The starting design is a nanobody modelled against a bacterial winged helix-turn-helix domain-containing protein. All structures and effects on binding here come from computation, not experiment.

Target sequence: MADEIKSGESAAHWTFLTNHAHVLVCLSKGHHDTLREVAQCVGITERAVQRIVADLEAANIITREREGRRNTYQVNPSAHLRHDLEAHKTVGDLMEMVRMGEPSEN

Starting nanobody: QVQLVETGGGLVQAGGSLRLSCAASGSTLSRLVFGWFRQAPGKEREFVATITWSGGSTYYADSVKGRFTISRDNGKNMVYLQMHSLKPEDTAIYYCAATRKIFLSRPREADYWGQGTQVTVSS

The predicted pose of the binder on its target:
């Protein structure tokens, strides 16, 4: 019930990007975040992150890679965005757009 | 630790081509995302290109798309930057960089840097 209720999401509380994009951004900030850490970063449940990761993996936006004794994800920055209005742009373009406001340090 | 050594820089006429190489050595070279950055005199270090640790996916700065190609040979721990249609604006010190993060497009994301190789494009 609570996880599926969209309380507080009236016209005054919405974002331009979906949680699929938010998961990608959170993954790009850390080394090898757990699903719990990604959920905390995005502000959604672990179950919702699992579904989003499955979507991203099925669409080849991310791939599962082995690192030592555990799995991590590799992003595919050359993958194209999925809506016709944005399909000329890539996942790499999306990640750069969101990260443009971050501090630049040499 | 990881060491990166660039080679292949030099003087070339506008319209020409160069290939830069980056040899990676040290321990724990798996899962490194590599990239090339460049720094022109009086400017900040800027992103050029990056390649995933599998080598299966790449990303380029708009200013070099269609002219530059990043590639890697994981068996030799080599990363390459093939440059074509060079312009005087491409004159810079080119740096090989690597990170253990999943994406490398900003200098602060790099964990390791090479010493750089000079590319000079004459008009």
């Amino acid at each position: 019930m609570a996880d599926e209720i969209k309380s507080g999401e009236s016209a005054a509380h919405w974002t331009f990007l979906t949680n699929h994009a938010h998961v990608l951004v959170c993954l790009s900030k850390g080394h090898h975040d757990t699903l719990r850490e990604v959920a905390q970063c995005v502000g959604i449940t672990e179950r919702a992150v699992q579904r989003i990761v499955a979507d991203l993996e099925a669409a080849n936006i991310i791939t599962r890679e082995r690192e030592g004794r555990r799995n991590t994800y590799q992003v595919n920055p050359s993958a194209h965005l999925r809506h016709d209005l944005e399909a000329h742009k890539t996942v790499g373009d999306l990640m750069e757009m969101v990260r443009m406001g971050e501090p630049s340090e040499n | 630790q990881v060491q990166l050594v660039e080679t292949g820089g030099g003087l070339v006429q506008a319209g020409g081509s160069l290939r830069l190489s980056c040899a990676a050595s040290g321990s724990t070279l798996s899962r490194l995302v590599f990239g090339w950055f460049r720094q022109a005199p009086g400017k900040e270090r800027e992103f050029v290109a990056t390649i995933t640790w599998s080598g299966g996916s790449t990303y380029y700065a708009d200013s070099v798309k269609g002219r530059f190609t990043i590639s890697r040979d994981n068996g030799k721990n080599m990363v390459y930057l093939q440059m074509h249609s060079l312009k005087p604006e491409d004159t810079a010190i080119y740096y090989c960089a690597a990170t253990r993060k999943i994406f490398l497009s900003r200098p602060r994301e790099a964990d390791y840097w090479g010493q750089g190789t000079q590319v000079t494009v004459s008009s």

Numbering is sequential along each chain rather than by an antibody scheme. In CDR2, the binder's T52, W53, S54 and S57 lie along the target's Y73–V75 strand and the following loop, while Y59 reaches target P77 and the helix bearing D93. In CDR3, I102 rests on target L27, S28 and V75, F103 on P77, M95 and R99, and polar residues meet target E96, R99 and E102. R31 of CDR1 hydrogen-bonds to the backbone of target R66. Each mutant is built on the baseline, the best design so far, and compared with it.

## W53F/T58N/P107R/E109G

W53F/T58N/P107R/E109G, spanning CDR2 and CDR3, is predicted to bind far more weakly. In the starting design, W53 packs against target E65, Y73 and Q74, and E109 pairs with target R99; T58 and P107 only graze the surface. The mutant has no reliable pose, and no single swap can be blamed.

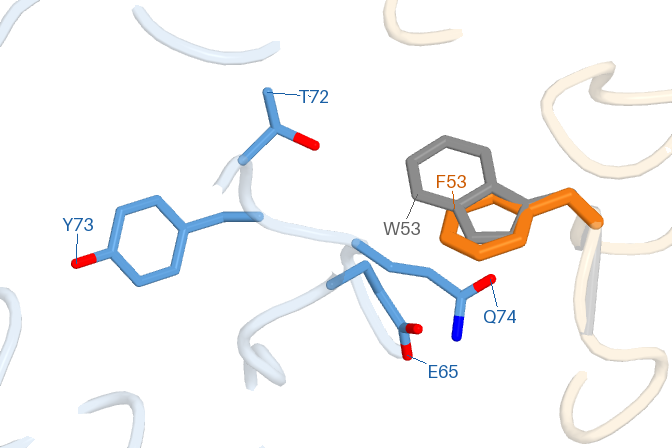
W53F laid onto the earlier pose near target E65, Y73 and Q74, with the old side chain gray, the new one orange and target residues blue. Throughout, dashed lines are the polar contacts of just the one model drawn; a bond that most other predictions lack is treated as absent in the text.

## T52N

T52N in CDR2 comes out ahead in the prediction and becomes the baseline. Threonine merely rests against target Q74 and P77, whereas asparagine hydrogen-bonds to Q74, N76 and the V75 backbone. An amide both donates and accepts hydrogen bonds, which seems to suit this polar stretch, even though binder S57 and R106 each give up a bond.

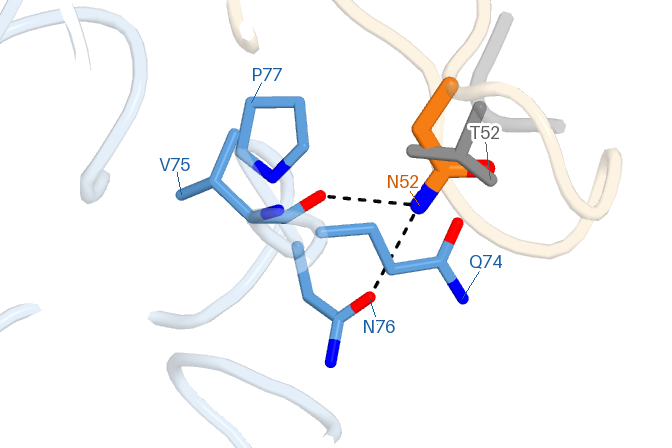
T52N beside target Q74, V75, N76 and P77.

## R31N

With R31N in CDR1, predicted binding is much weaker. The baseline's arginine lies against target E67 and T72 and forms a salt bridge with E67. No dependable pose emerges for the mutant, but short, neutral asparagine probably lacks the reach and charge for this acidic strand.

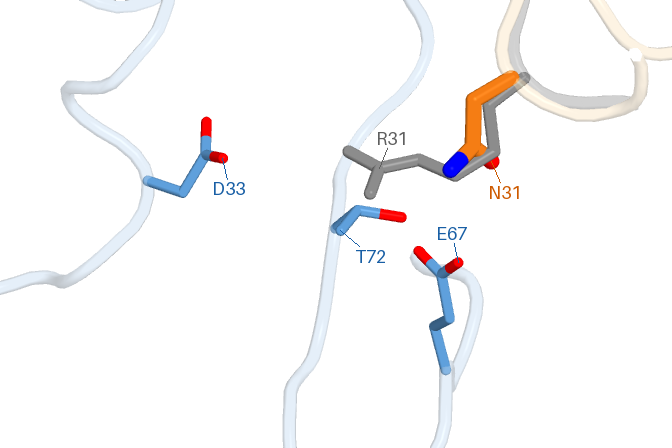
R31N overlaid on the earlier pose, with target D33, E67 and T72.

## W53R

W53R in CDR2 outperforms the baseline in silico and is kept. Tryptophan covers target T72, Y73 and Q74 and hydrogen-bonds to Q74. Arginine binds Q74 through its own backbone and adds a hydrogen bond to the backbone of Y73. A flexible, positive donor may fit this strand, with target E65 nearby, better than a bulky ring does.

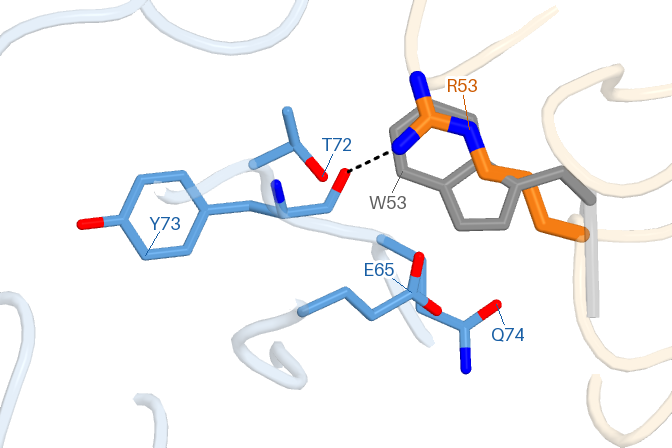
W53R with target E65, T72, Y73 and Q74.

## Y59S

The CDR2 swap Y59S falls far behind in the prediction. Tyrosine spans target P77, G92, D93 and E96, hydrogen-bonding to D93. The mutant cannot be placed with confidence. Serine retains a hydroxyl but presumably cannot carry it that far or replace the ring's packing.

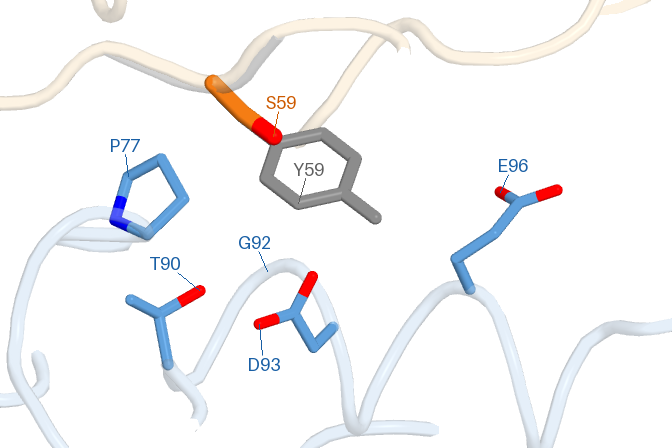
Y59S set on the earlier pose, facing target P77, G92, D93 and E96.

## I102N

I102N in CDR3 is predicted to bind more tightly, giving a new baseline. Isoleucine sits against target L27, S28 and V75, while asparagine hydrogen-bonds to the L27 backbone. The site seems to reward a polar partner for the backbone at this helix end. Changes elsewhere may help too: binder R31 gains a salt bridge to target E65, and N52 and R53 settle against target Q74.

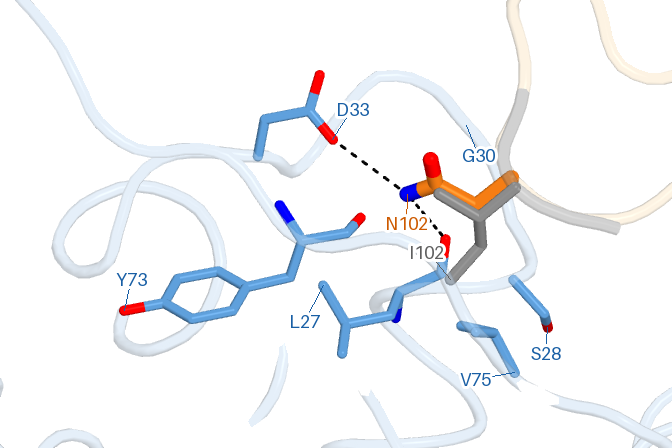
I102N near target L27, S28, Y73 and V75.

## R100H/S105H/R106H/R108N

Predicted binding is far weaker for the CDR3 mutant R100H/S105H/R106H/R108N. In the baseline, S105 hydrogen-bonds to target E96 and R99, R106 pairs with E96, R108 contacts target E105, and R100 only brushes target H31. Losing so much positive charge beside acidic residues could matter, but without a trustworthy pose the cause stays open.

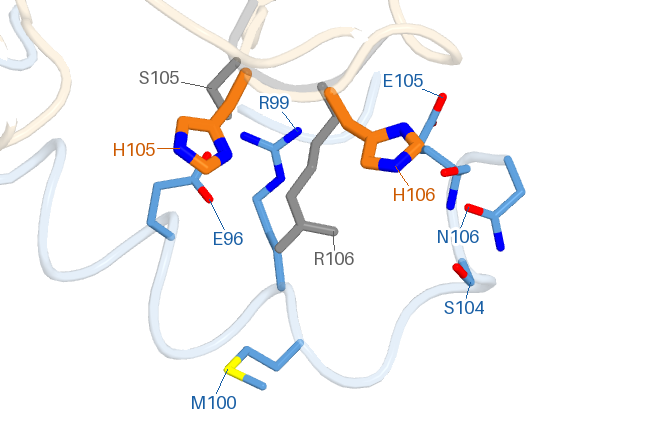
S105H and R106H laid onto the earlier pose near target E96 and R99.

## R53M/T99N/R106H/E109D

R53M/T99N/R106H/E109D, in CDR2 and CDR3, underperforms in silico. Methionine keeps the contacts with target Q74 but loses arginine's bond to the Y73 backbone and the salt bridge it has by now formed with E65. H106 gives up the pairing with target E96, D109 still pairs with target R99, and binder position 99 makes no lasting contact either way. The lost polar contacts plausibly contribute, though their shares cannot be separated.

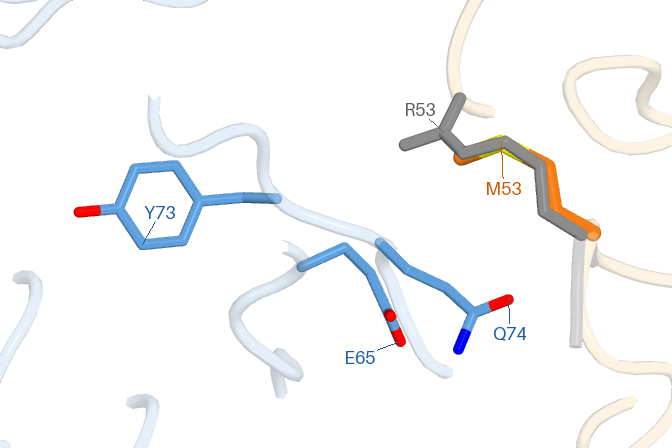
R53M with target E65, Y73 and Q74.

## E109D

Alone, the CDR3 swap E109D is predicted to bind much more weakly. Aspartate preserves the salt bridge to target R99, yet the pose shifts: binder N52 leaves target V75 and N76 for E65, and R31 loses its pairing with E65. The shorter side chain might pull the binder out of register. However, the previous mutant carries the same swap with a milder loss, so the effect seems to depend on context.

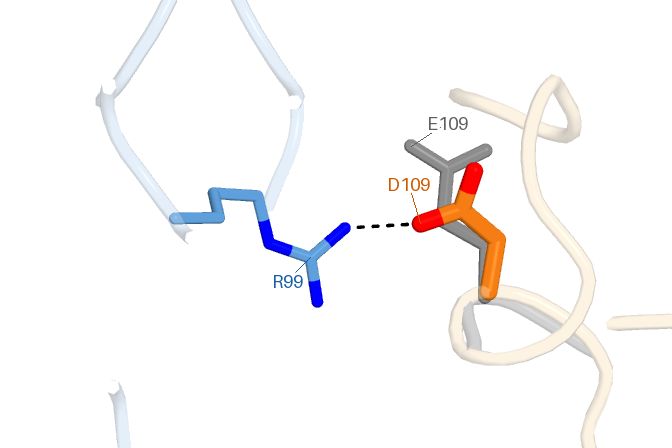
E109D and target R99, with the old binder laid onto the new pose.

## F103H

F103H in CDR3 underperforms by a wide margin in silico. Phenylalanine nestles among target S28, P77, M95 and R99, and the mutant yields no convincing pose. Histidine's smaller, more polar ring is probably a poor match for the nonpolar surfaces of proline and methionine.

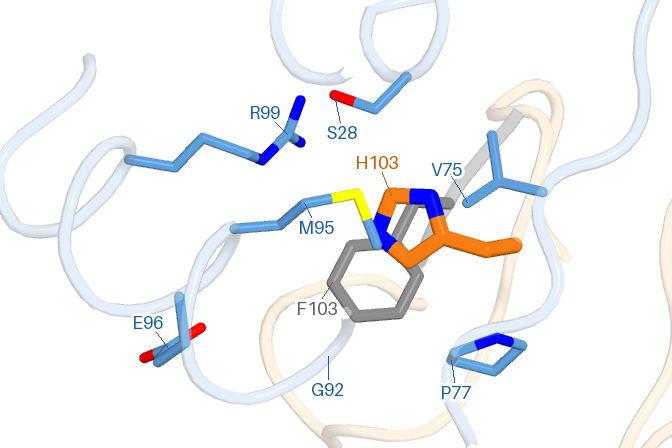
F103H among target S28, P77, M95 and R99.

## T58G/K101R/L104F/R106H

Predicted binding is stronger with T58G/K101R/L104F/R106H, and all these CDR2 and CDR3 swaps enter the baseline. G58 loses threonine's backbone hydrogen bond to target S78. R101 stays on target K29 but leaves G30, and neither L104 nor F104 holds a steady contact. H106 trades the salt bridge with target E96 for packing against R99, while binder R108 gains contact with target E102. The contacts do not clearly explain the gain, and no swap can take the credit alone.

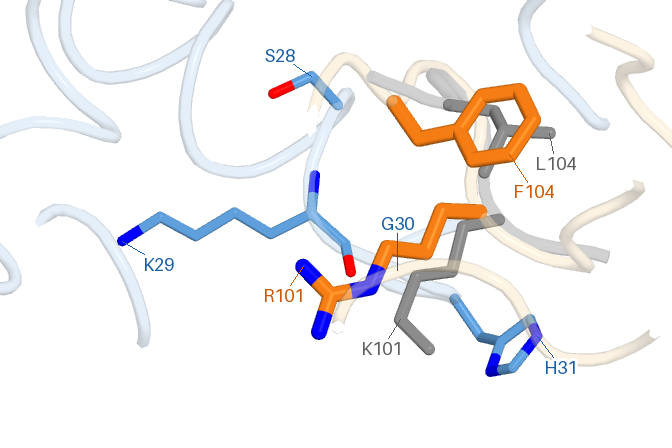
K101R and L104F near target S28, K29, G30 and H31.

## Y59P

Y59P in CDR2 comes out far behind in the prediction. It removes the ring lying across target P77, G92, D93 and E96, along with the hydroxyl bonded to D93, and leaves no reliable pose. Like serine, proline is probably too short, and it may also distort the binder's backbone.

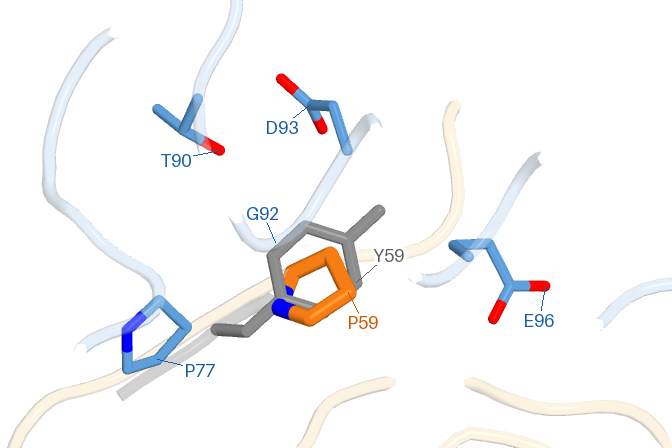
Y59P superposed on the earlier pose, with target P77, G92, D93 and E96.

## R31G/R100K/R101K/F103M

R31G/R100K/R101K/F103M, in CDR1 and CDR3, is predicted to bind far more weakly. Glycine forfeits the salt bridge to target E67, K101 only grazes target S28 and K29, and position 100 remains without steady contact. M103 keeps target P77 and M95, exchanging G92 for S28 and V75. The pose moves, separating binder N52 from target V75 and N76, and R53 from target E65. The result is consistent with R31 being an anchor, but does not isolate it.

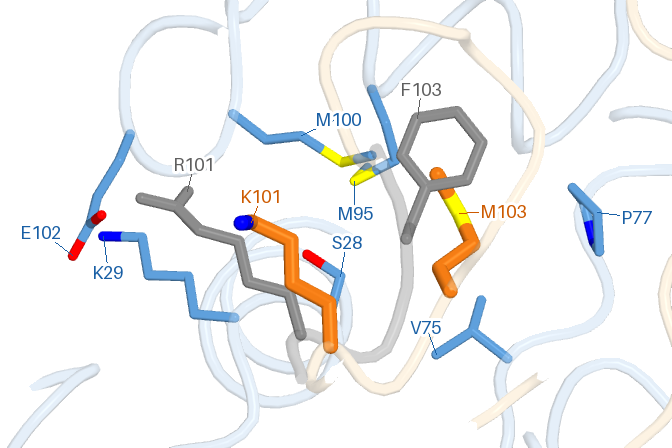
F103M and R101K with target S28, K29, V75, P77 and M95.

## R101D

R101D in CDR3 leaves predicted binding about the same and is not carried forward. Aspartate lies against target K29, as arginine does, and adds a hydrogen bond to the G30 backbone. That reversing the charge matters so little suggests a tolerant position.

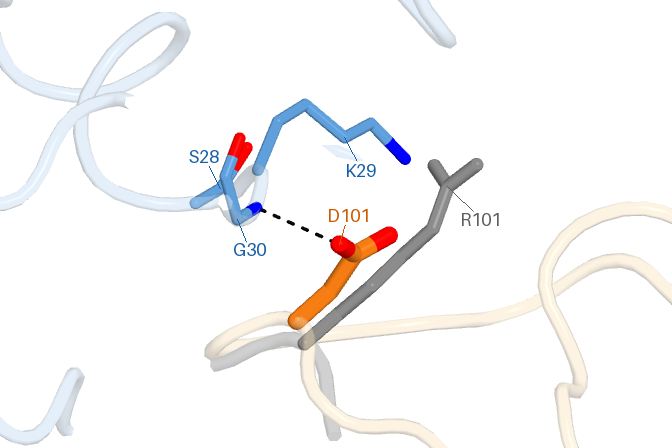
R101D beside target S28, K29 and G30.

## Y59N

Y59N in CDR2 underperforms in silico, though less severely than serine or proline did against their baselines. Asparagine still touches target P77 and G92 but loses tyrosine's contacts with D93 and E96. Binder F47 now meets target E96 and H106 hydrogen-bonds to target R99, perhaps compensating in part. All the replacements point to a need for tyrosine's reach and broad ring.

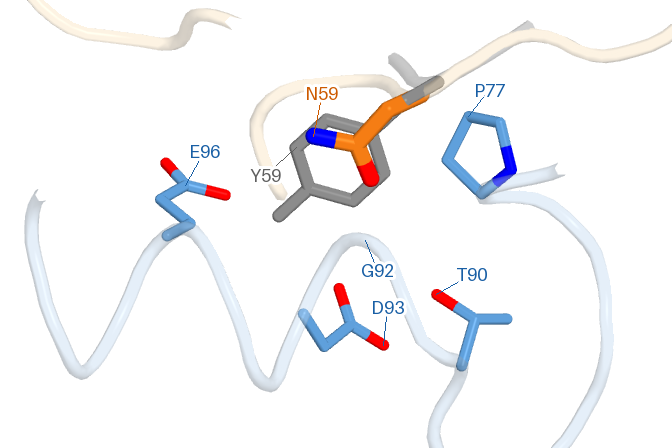
Y59N facing target P77, G92, D93 and E96.

## N102F

With N102F in CDR3, predicted binding is weaker. Phenylalanine touches more of the target, adding Y73, Q74 and V75 to L27 and S28, but loses asparagine's hydrogen bonds to the L27 and S28 backbone. As with isoleucine, nonpolar contact appears to be worth less here than those bonds.

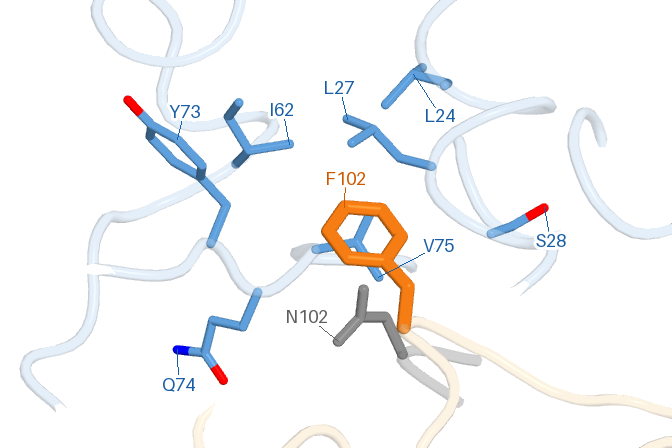
N102F among target L27, S28, Y73, Q74 and V75.

## R31K/S54R/S57R/G58V

The CDR1 and CDR2 mutant R31K/S54R/S57R/G58V lands far behind in the prediction. In the baseline, R31 pairs with target E67, S54 hydrogen-bonds to target Q74, S57 contacts target N76 and bonds to S78, and G58 makes little contact. Arginines might crowd the places where the serines fit, but no credible pose is available to show which swap is responsible.

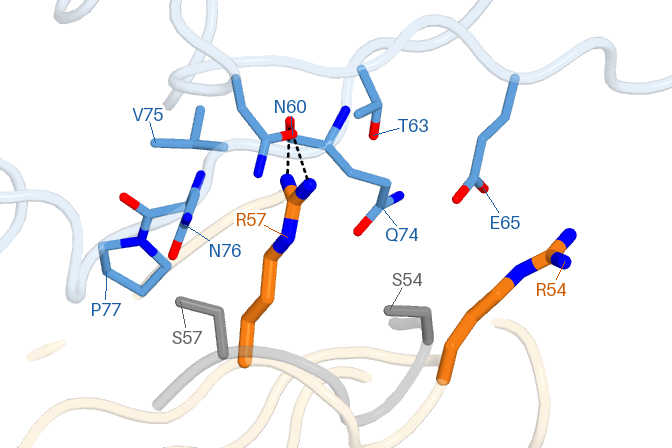
S54R and S57R near target E65, Q74, N76 and P77.

## R100Q

R100Q in CDR3 performs about as well as the baseline in silico and is not adopted. Arginine has no steady contact, and glutamine only skims target G30 and H31, as expected for a peripheral position. Binder R53 and F103 regain packing against target Q74 and R99, respectively, without evident benefit.

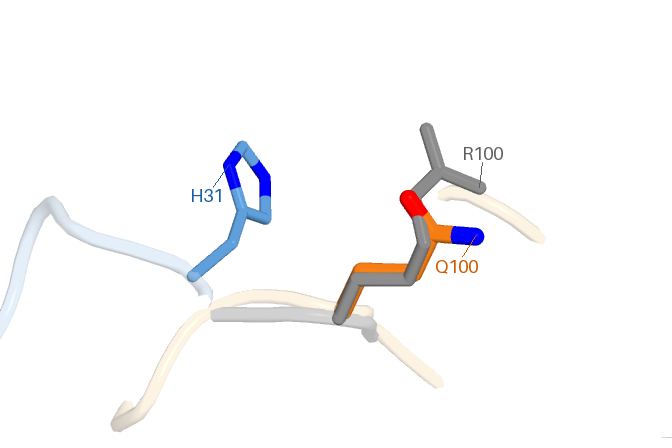
R100Q near target H31.

## The resulting design

The best design overall carries T52N/W53R/T58G/K101R/I102N/L104F/R106H. It is predicted to bind far more tightly than the starting nanobody, with a confidently modelled interface.

Final sequence: QVQLVETGGGLVQAGGSLRLSCAASGSTLSRLVFGWFRQAPGKEREFVATINRSGGSGYYADSVKGRFTISRDNGKNMVYLQMHSLKPEDTAIYYCAATRRNFFSHPREADYWGQGTQVTVSS

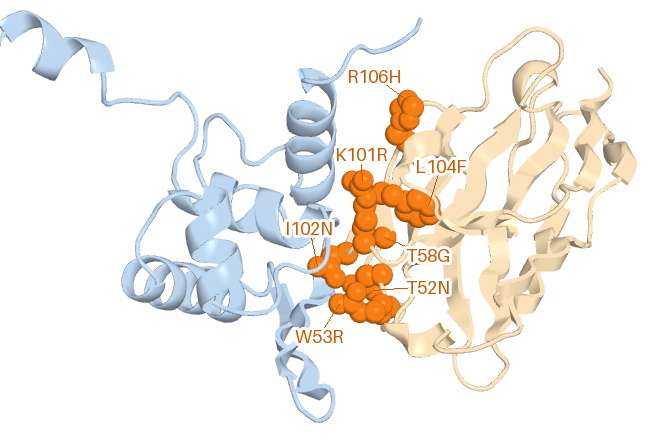
The whole final complex, with the target pale blue, the binder pale orange and side chains that differ from the start as orange spheres.

## What this target wants

Along the target's strands, the predictions favor polar, well-matched side chains: R31 and R53 pairing with target E67 and E65, and N52 hydrogen-bonding to target V75 and N76. The small S54 and S57 bond to target Q74 and S78, though neither is changed alone. At the helix bearing target L27 and S28, the predictions prefer asparagine at binder position 102 to a nonpolar residue.

Around target P77 and the G92–E96 helix, they favor the aromatic Y59 and F103, with tyrosine's hydroxyl reaching D93. Binder S105, H106 and R108 complete the interface at target E96, R99 and E102, while binder positions 100 and 101 appear tolerant.

The computed results argue against shrinking Y59, making F103 polar, removing the charge of R31, shortening E109 or putting a bulky nonpolar group at binder position 102.